Mutating a 90-residue minibinder against a RidA family protein

Target sequence: MEKKKISHPDRDSAFETGAYSDAVFVGGMLFVSGQASVDFKQSKFILGSIEEETEQTLQNIKAIVENAGATMDQVVKCTVHLADIADFDRFNTVYGRYFTNIRPARTTVQSVLAEGIKVEIDCIVYKG

Starting binder sequence: GVEVLERLVEEGRSPEFRPLRLNYHFSQALGSMKDVARSIRANGGRVSEDDREEIRKIILVFEKRLSEVEDPEQKSLLRRMIAALKRLLQ

Predicted complex (target, then binder):
């Protein structure tokens, strides 16, 4: 099957570096790399509360998913990395607003994250 | 060579340069510079065509940042990174 690269719509391809894609579409599945609280238009990490960072992170995922022609309802799996597991309930309140139908399978773990960000989320989408 | 690149990556990751790393493209390019250094060492010091392509992209990021920052120490680091990367393309 042929892999297709999908990028965040606000990412400037001229400045795209590194050994990964924002997402890869193959076989009716979209694999979205770990997203974080990034404003791609300003090229900045937006550090804030766990709520603010979760919101920005999920908006970035949503933008990538929609750029692939899919919807958030088609997300089937998320992996969540929290800098501090004590933030779980506050994170979960925001997360729950994005997945209100059949919710994706999920793993949540504590991890060391870059540059002071509080949350990073990857996901898998089944578009068909 | 690659030793200079490695030292510059470590300098860019120091607490002093966190303000540069808060720029997403810089942070991503700094990681890529480390990966390129690792690749060159694994290839006996030779710079592959894939590494050359990545180096050109990294240079573009650092040149854009250089035009945007005002802090002399940040400018100095960016200039040294750009110079080191350009030498690898020769």
């Amino acid at each position: 099957m042929e892999k297709k690269k999908i990028s965040h719509p606000d990412r400037d391809s001229a400045f795209e570096t590194g050994a990964y894609s924002d997402a890869v579409f193959v076989g009716g599945m979209l694999f979205v790399s770990g997203q974080a609280s990034v404003d791609f238009k300003q090229s900045k990490f937006i550090l804030g509360s766990i709520e603010e960072e979760t919101e920005q992170t999920l908006q970035n995922i949503k933008a990538i998913v929609e750029n692939a022609g899919a919807t958030m309802d088609q997300v089937v799996k998320c992996t969540v990395h929290l800098a501090d597991i004590a933030d779980f309930d506050r994170f979960n309140t925001v997360y729950g607003r994005y997945f209100t139908n059949i919710r994706p399978a999920r793993t949540t773990v504590q991890s060391v994250l870059a540059e002071g960000i509080k949350v990073e989320i990857d996901c898998i989408v089944y578009k068909g | 060579g690659v030793e200079v690149l490695e030292r510059l990556v470590e300098e860019g990751r120091s607490p002093e340069f966190r303000p540069l790393r808060l720029n997403y493209h810089f942070s991503q390019a700094l990681g890529s510079m480390k990966d390129v250094a690792r690749s060159i060492r694994a290839n006996g010091g030779r710079v592959s065509e894939d590494d050359r392509e990545e180096i050109r992209k990294i240079i573009l990021v650092f040149e854009k940042r250089l035009s945007e920052v005002e802090d002399p120490e940040q400018k100095s680091l960016l200039r040294r990174m750009i110079a080191a990367l350009k030498r690898l393309l020769q």

Nothing here was measured in an experiment: the structures and the binding outcomes are all computed predictions.

1. The first trial put glycine in place of Ala29 and methionine in place of Val61 in the binder, and the pair was predicted to be harmful. Ala29, in helix 3, had made a backbone hydrogen bond to target Thr17, while Val61, in helix 4, had rested against target Phe15. The mutant could not be placed reliably on the target, and neither mutation could be singled out. The starting design remained the parent sequence.

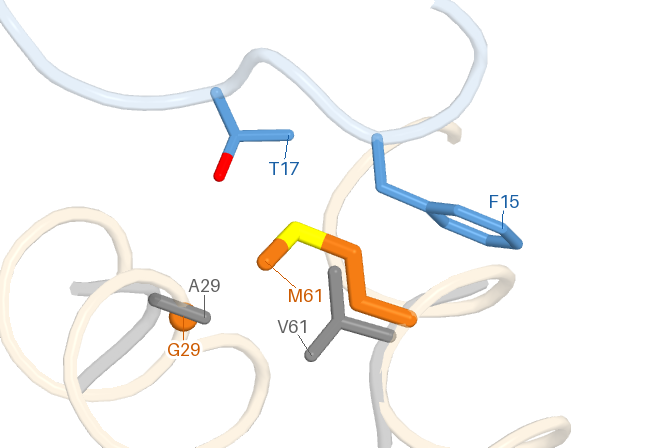
Glycine in place of Ala29 and methionine in place of Val61, with old side chains gray, new ones orange, and target Phe15 and Thr17 blue. Here and below, any dashes link polar atoms that lie close in one sampled model; the description keeps to bonds found in a majority of the models.

2. With valine in place of Ala29, the design was less likely to bind, by the model. No dependable binding geometry emerged to show what became of the hydrogen bond to target Thr17. Alanine favors a helix more than either branched valine or flexible glycine does, which may have mattered in both trials. Ala29 stayed.

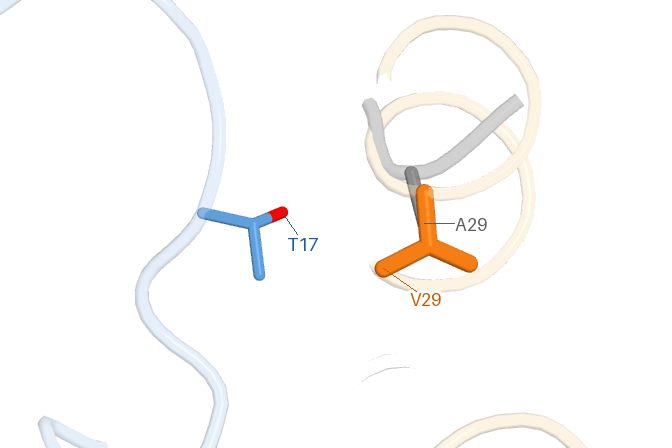
Valine in place of Ala29, beside target Thr17.

3. Histidine in place of Tyr24, together with phenylalanine in place of Ser27, was predicted to be very helpful. Both sit in helix 3. His24 gave up the tyrosine's hydrogen bonds to target Arg11 and Tyr20, but kept its packing against target Val38, Phe40, Ser43 and Phe45 and its main-chain bond to Ser43. Ser27 had only grazed target Phe45 and Glu115, whereas Phe27 lay against both and against target Ala114. Covering that patch with a ring plausibly helped, though neither mutation was tested alone. Both entered the parent sequence.

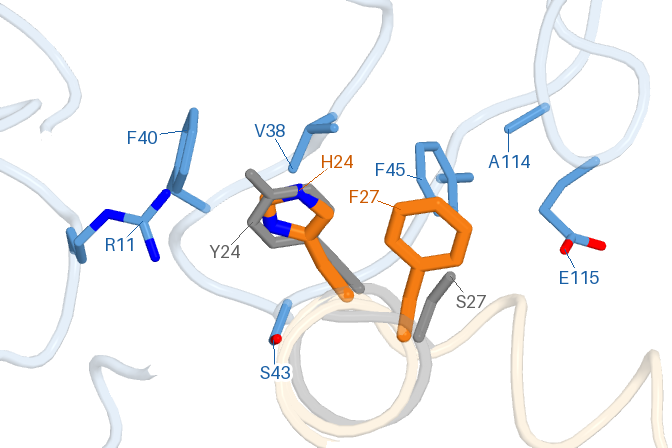
Histidine in place of Tyr24 and phenylalanine in place of Ser27, among target Arg11, Val38, Phe40, Ser43, Phe45, Ala114 and Glu115.

4. A design with proline in place of Arg18 and tryptophan in place of Ile58 was expected to be a much weaker binder. Arg18, in helix 2, had held target Glu115 through a salt bridge and a hydrogen bond to its backbone; Ile58, in helix 4, had just brushed target Thr17. The new complex was too uncertain to interpret. Proline removes the charge and can disrupt a helix, and tryptophan may have been too bulky. Neither was kept.

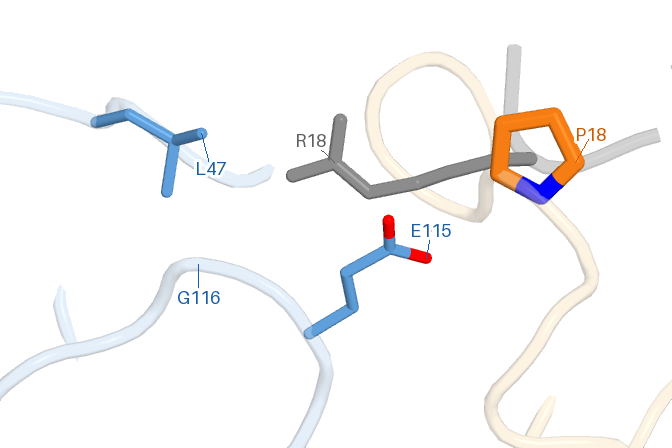
Proline in place of Arg18, with target Leu47, Glu115 and Gly116.

5. Glutamate in place of Arg21 and tyrosine in place of Phe27 made binding far less likely, by the model. Arg21, in helix 2, had formed a salt bridge with target Glu115, and Glu21 now set a negative charge against that same carboxylate. Tyr27 retained the phenylalanine's packing partners, so the charge reversal was the likelier cause. A new hydrogen bond from binder Ser32 to the backbone of target Gly18 did not compensate, and the pair was dropped.

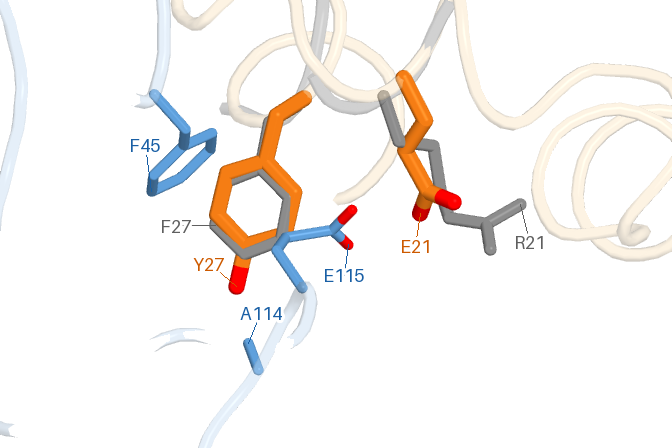
Glutamate in place of Arg21 and tyrosine in place of Phe27, near target Phe45, Ala114 and Glu115.

6. Methionine in place of Leu22 and valine in place of Asp35 were together predicted to be harmless, without being helpful. In helix 2, Met22 preserved the main-chain hydrogen bond with target Phe45 and added packing against target Phe45 and Leu47. In helix 3, Val35 lost the aspartate's marginal contact with target Ala19. Either both changes mattered little or their effects cancelled. The parent sequence was unchanged.

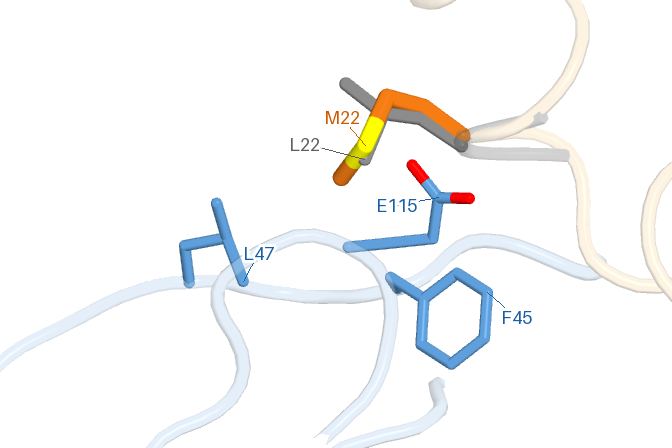
Methionine in place of Leu22, with target Phe45, Leu47 and Glu115.

7. Tryptophan in place of Phe27 left the expected binding about the same. The larger ring covered the same target residues, Phe45, Ala114 and Glu115, and added a hydrogen bond to Glu115. Phenylalanine apparently already supplied the packing this patch could use, and it was retained.

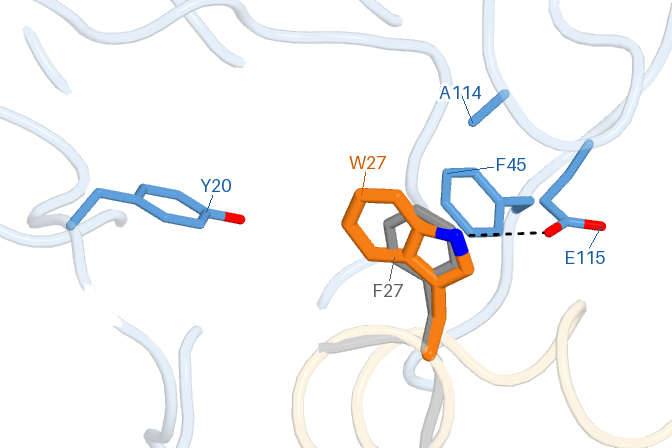
Tryptophan in place of Phe27, with target Tyr20, Phe45, Ala114 and Glu115.

8. Alanine in place of Arg21 was predicted to be very harmful. The salt bridge and packing with target Glu115 disappeared, leaving a methyl group that scarcely reached target Phe45 and Glu115. Binder Leu22 gained contact with target Leu47, but that did not make up the loss. This single mutation suggested that losing the arginine was costly even without the repulsion introduced in trial 5. Arg21 stayed.

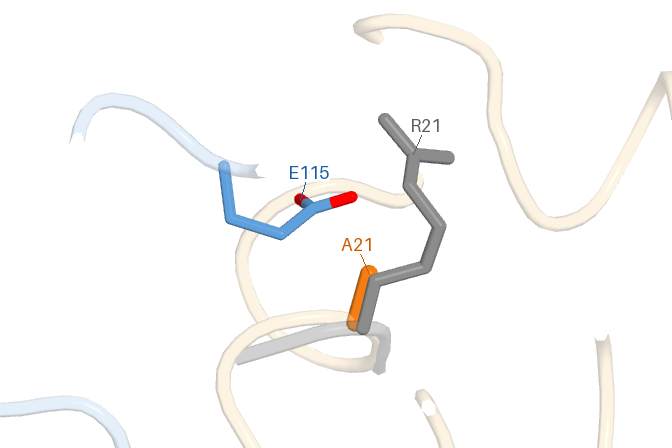
Alanine in place of Arg21, beside target Glu115.

9. Combining aspartate in place of Leu22 with tryptophan in place of Phe27 gave what was expected to be a weaker binder. Trp27 made the same contacts as in trial 7, where it had been neutral, which pointed to Asp22. The main-chain bond from position 22 to target Phe45 survived, so no lost contact explained the result. Perhaps a carboxylate suited the nonpolar surroundings of target Phe45 and Leu47 less well than leucine or methionine did. Neither mutation was carried forward.

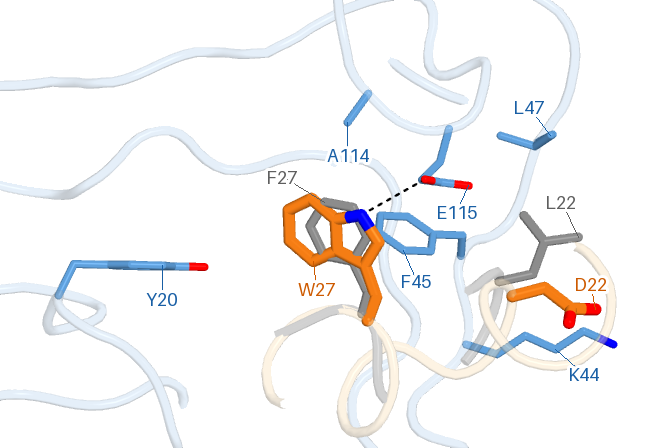
Aspartate in place of Leu22 and tryptophan in place of Phe27, with target Tyr20, Lys44, Phe45, Leu47, Ala114 and Glu115.

10. With tyrosine in place of His25, binding was about as likely as before, by the model. This helix 3 position still lay against target Phe15 and Ser43, but exchanged its hydrogen bonds to Ser43 for one to the backbone of target Asp12. Binder His24 also stopped packing against target Ser43. The gains and losses may have balanced, and the parent sequence stood.

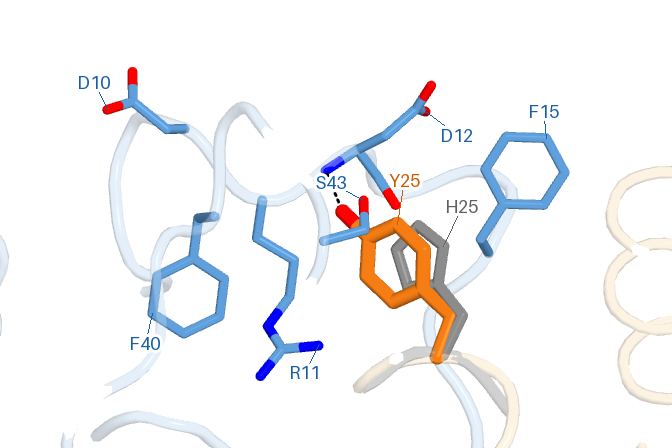
Tyrosine in place of His25, with target Asp10, Arg11, Asp12, Phe15, Phe40 and Ser43.

11. Glutamate in place of Gln28 was predicted to be helpful. From helix 3, the glutamine had hydrogen-bonded to target Arg11 and Tyr20. Glutamate, nearly identical in shape, kept the bond to Tyr20 and formed a salt bridge with Arg11. The gain probably came from adding a complementary charge where the geometry already fitted. Glu28 joined the parent sequence.

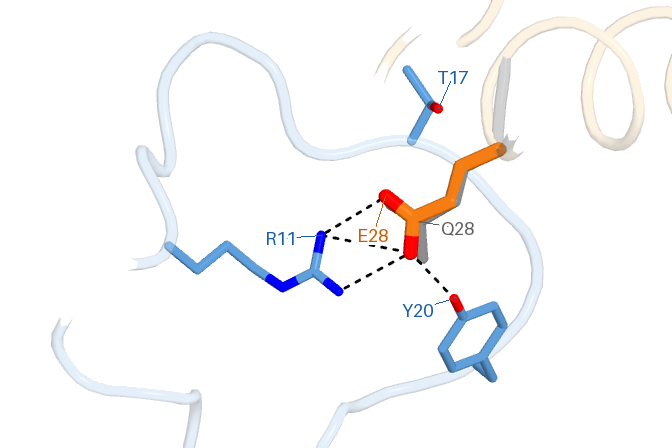
Glutamate in place of Gln28, with target Arg11, Thr17 and Tyr20.

12. Glutamate in place of His25 and proline in place of Leu60 left the design far less likely to bind, by the model. The binder shifted on the target, and neither new residue held a lasting contact. His25 had engaged target Phe15 and Ser43, while Leu60 had only skimmed target Ala14 and Phe15. Binder Glu54 also lost its hydrogen bond to the backbone of target Gly18. Proline may have distorted helix 4, or the charge may have been unwelcome at position 25. Both were discarded.

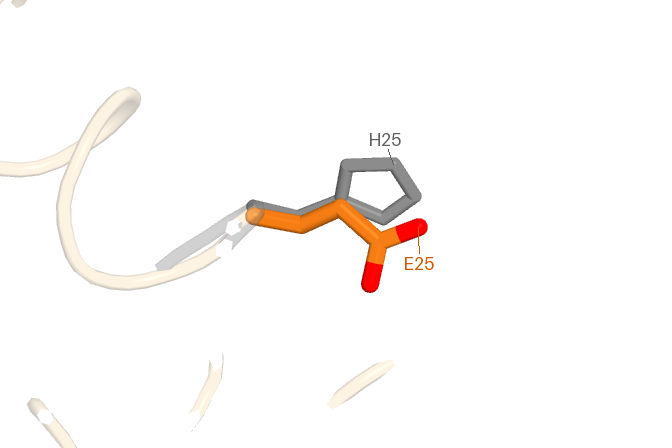
Glutamate in place of His25, with the old binder laid onto the new pose and no target residue near enough to draw.

13. Glutamine in place of Lys64 was predicted to be harmless but offered no gain. Both side chains leaned on target Phe15 from helix 4, suggesting that this contact relied on their methylene groups more than on lysine's charge. The parent sequence kept Lys64.

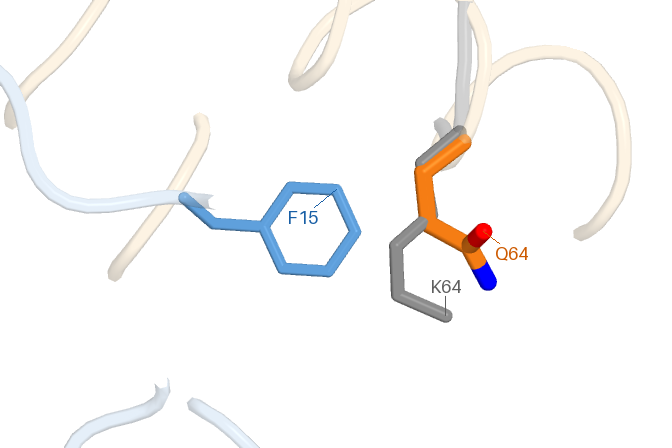
Glutamine in place of Lys64, beside target Phe15.

14. With arginine in place of His24 and serine in place of Phe27, a much weaker binder was expected. The parent's rings had together covered target Val38, Phe40, Ser43, Phe45, Ala114 and Glu115, and without them the model found no trustworthy arrangement of the complex. Lost aromatic packing was a plausible cause, as was a positive charge near target Arg11, but the two mutations could not be separated. Both rings stayed.

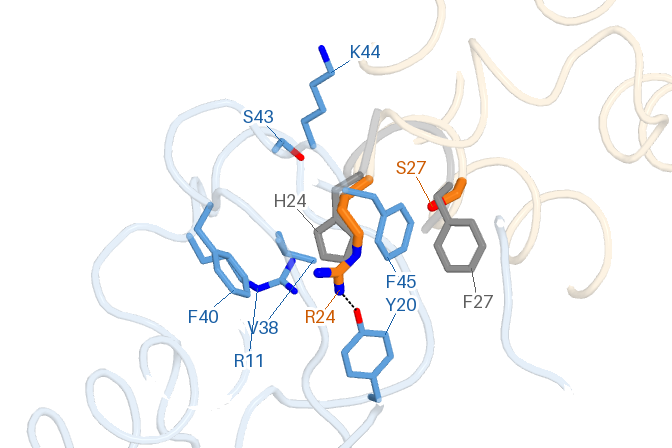
Arginine in place of His24 and serine in place of Phe27, with target Arg11, Tyr20, Val38, Phe40, Ser43, Lys44 and Phe45.

15. Glutamine in place of His25 made the design more likely to bind, by the model. Gln25 maintained the packing against target Phe15 and Ser43 and the backbone hydrogen bond to Ser43, while the histidine's additional bond to that serine was lost. With no new interaction in view, the contacts did not explain the improvement. Gln25 was taken into the parent sequence.

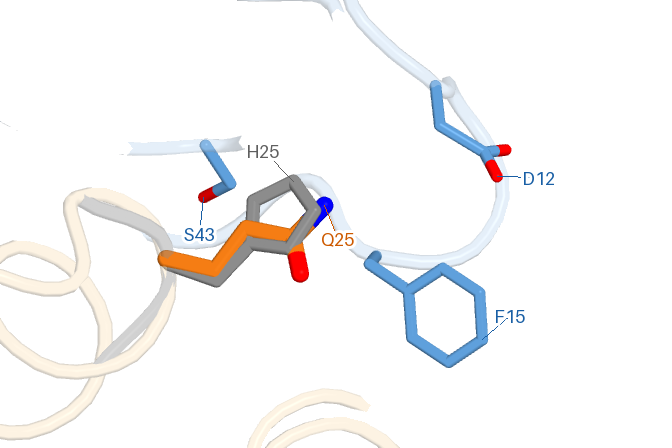
Glutamine in place of His25, with target Asp12, Phe15 and Ser43.

16. Asparagine in place of Gln25 was expected to bind about equally well. The shorter amide no longer packed against target Phe15 and Ser43, but kept the backbone bond to Ser43 and added another hydrogen bond to it. Elsewhere, binder Glu28 settled against target Tyr20, and binder Lys57 bonded to the backbone of target Glu16. These additions may have offset the lost packing. Gln25 remained.

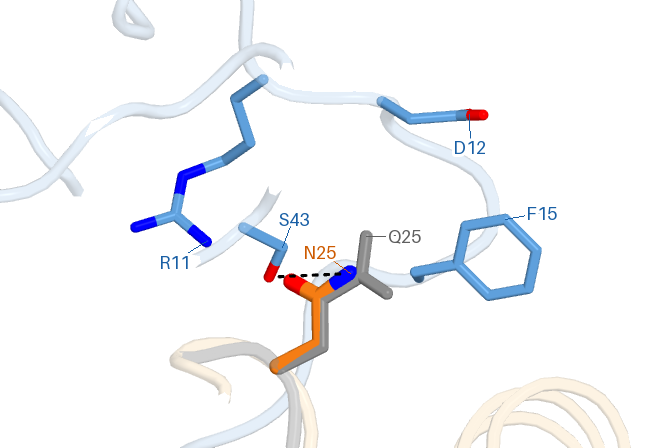
Asparagine in place of Gln25, with target Arg11, Asp12, Phe15 and Ser43.

17. Tryptophan in place of Glu28, paired with serine in place of Ile58, was predicted to be very harmful. Trp28 rested against target Tyr20 but lost both the hydrogen bond to it and the salt bridge with target Arg11. Position 58 stayed at the fringe of target Thr17. Losing the charge pair would fit trial 11, although serine could also have destabilized helix 4. Neither mutation was adopted.

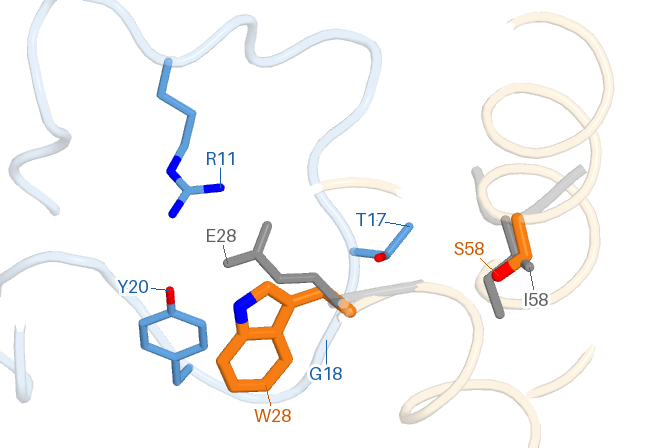
Tryptophan in place of Glu28 and serine in place of Ile58, with target Arg11, Thr17, Gly18 and Tyr20.

18. Asparagine in place of Val61 produced a design expected to be a weaker binder. Valine had sat against target Phe15, which the asparagine hardly reached, and binder Leu60 lost its own packing on that ring. A polar amide was probably a poor substitute in this hydrophobic cluster. Val61 was kept.

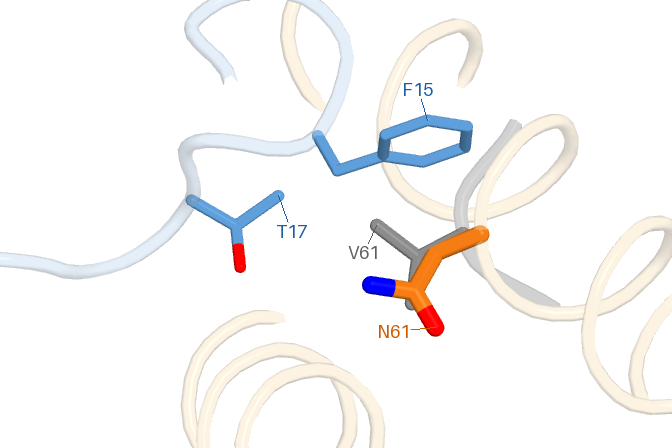
Asparagine in place of Val61, with target Phe15 and Thr17.

The best design overall came from trial 15 and was expected to be a much stronger binder than the starting one, with a confidently modelled interface. It carried histidine in place of Tyr24, glutamine in place of His25, phenylalanine in place of Ser27 and glutamate in place of Gln28.

Final binder sequence: GVEVLERLVEEGRSPEFRPLRLNHQFFEALGSMKDVARSIRANGGRVSEDDREEIRKIILVFEKRLSEVEDPEQKSLLRRMIAALKRLLQ

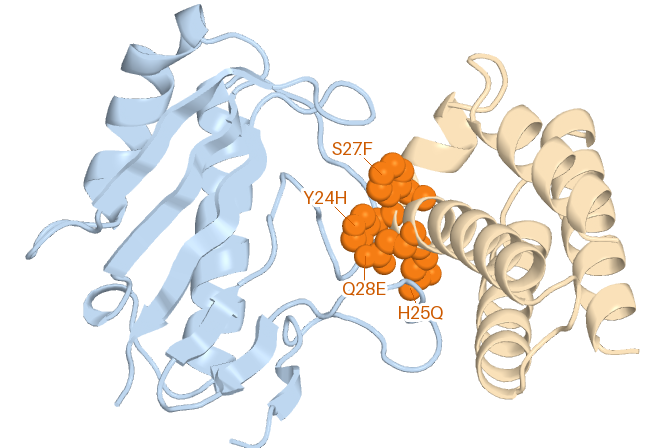
The whole final complex, with the target pale blue, the binder pale orange and the side chains that differ from the start as orange spheres.

Against this site, built from target loops, the predictions favored aromatic packing flanked by complementary charges. Binder Arg18 and Arg21 paired with target Glu115, with the clearest evidence for Arg21, and binder Glu28 paired with target Arg11 while bonding to target Tyr20. Binder His24 and Phe27, which arrived together, covered the surface around target Phe45, and tryptophan served about as well at position 27. An uncharged amide, glutamine or asparagine, was preferred at binder position 25.

The predictions also favored alanine at binder position 29 and nonpolar valine at 61, where it joined binder Leu60 and Lys64 around target Phe15. Binder position 64 accepted glutamine, and position 22, which bonded through its backbone, accommodated leucine or methionine. The changes to avoid, by the model, were removing Arg21, placing valine at 29 or asparagine at 61, and probably placing aspartate at 22. Prolines in the helices, glutamate at 25, tryptophan at 28 and the loss of the rings at 24 and 27 all appeared in designs predicted to bind much more weakly, but only in double mutants, so their individual costs remained uncertain.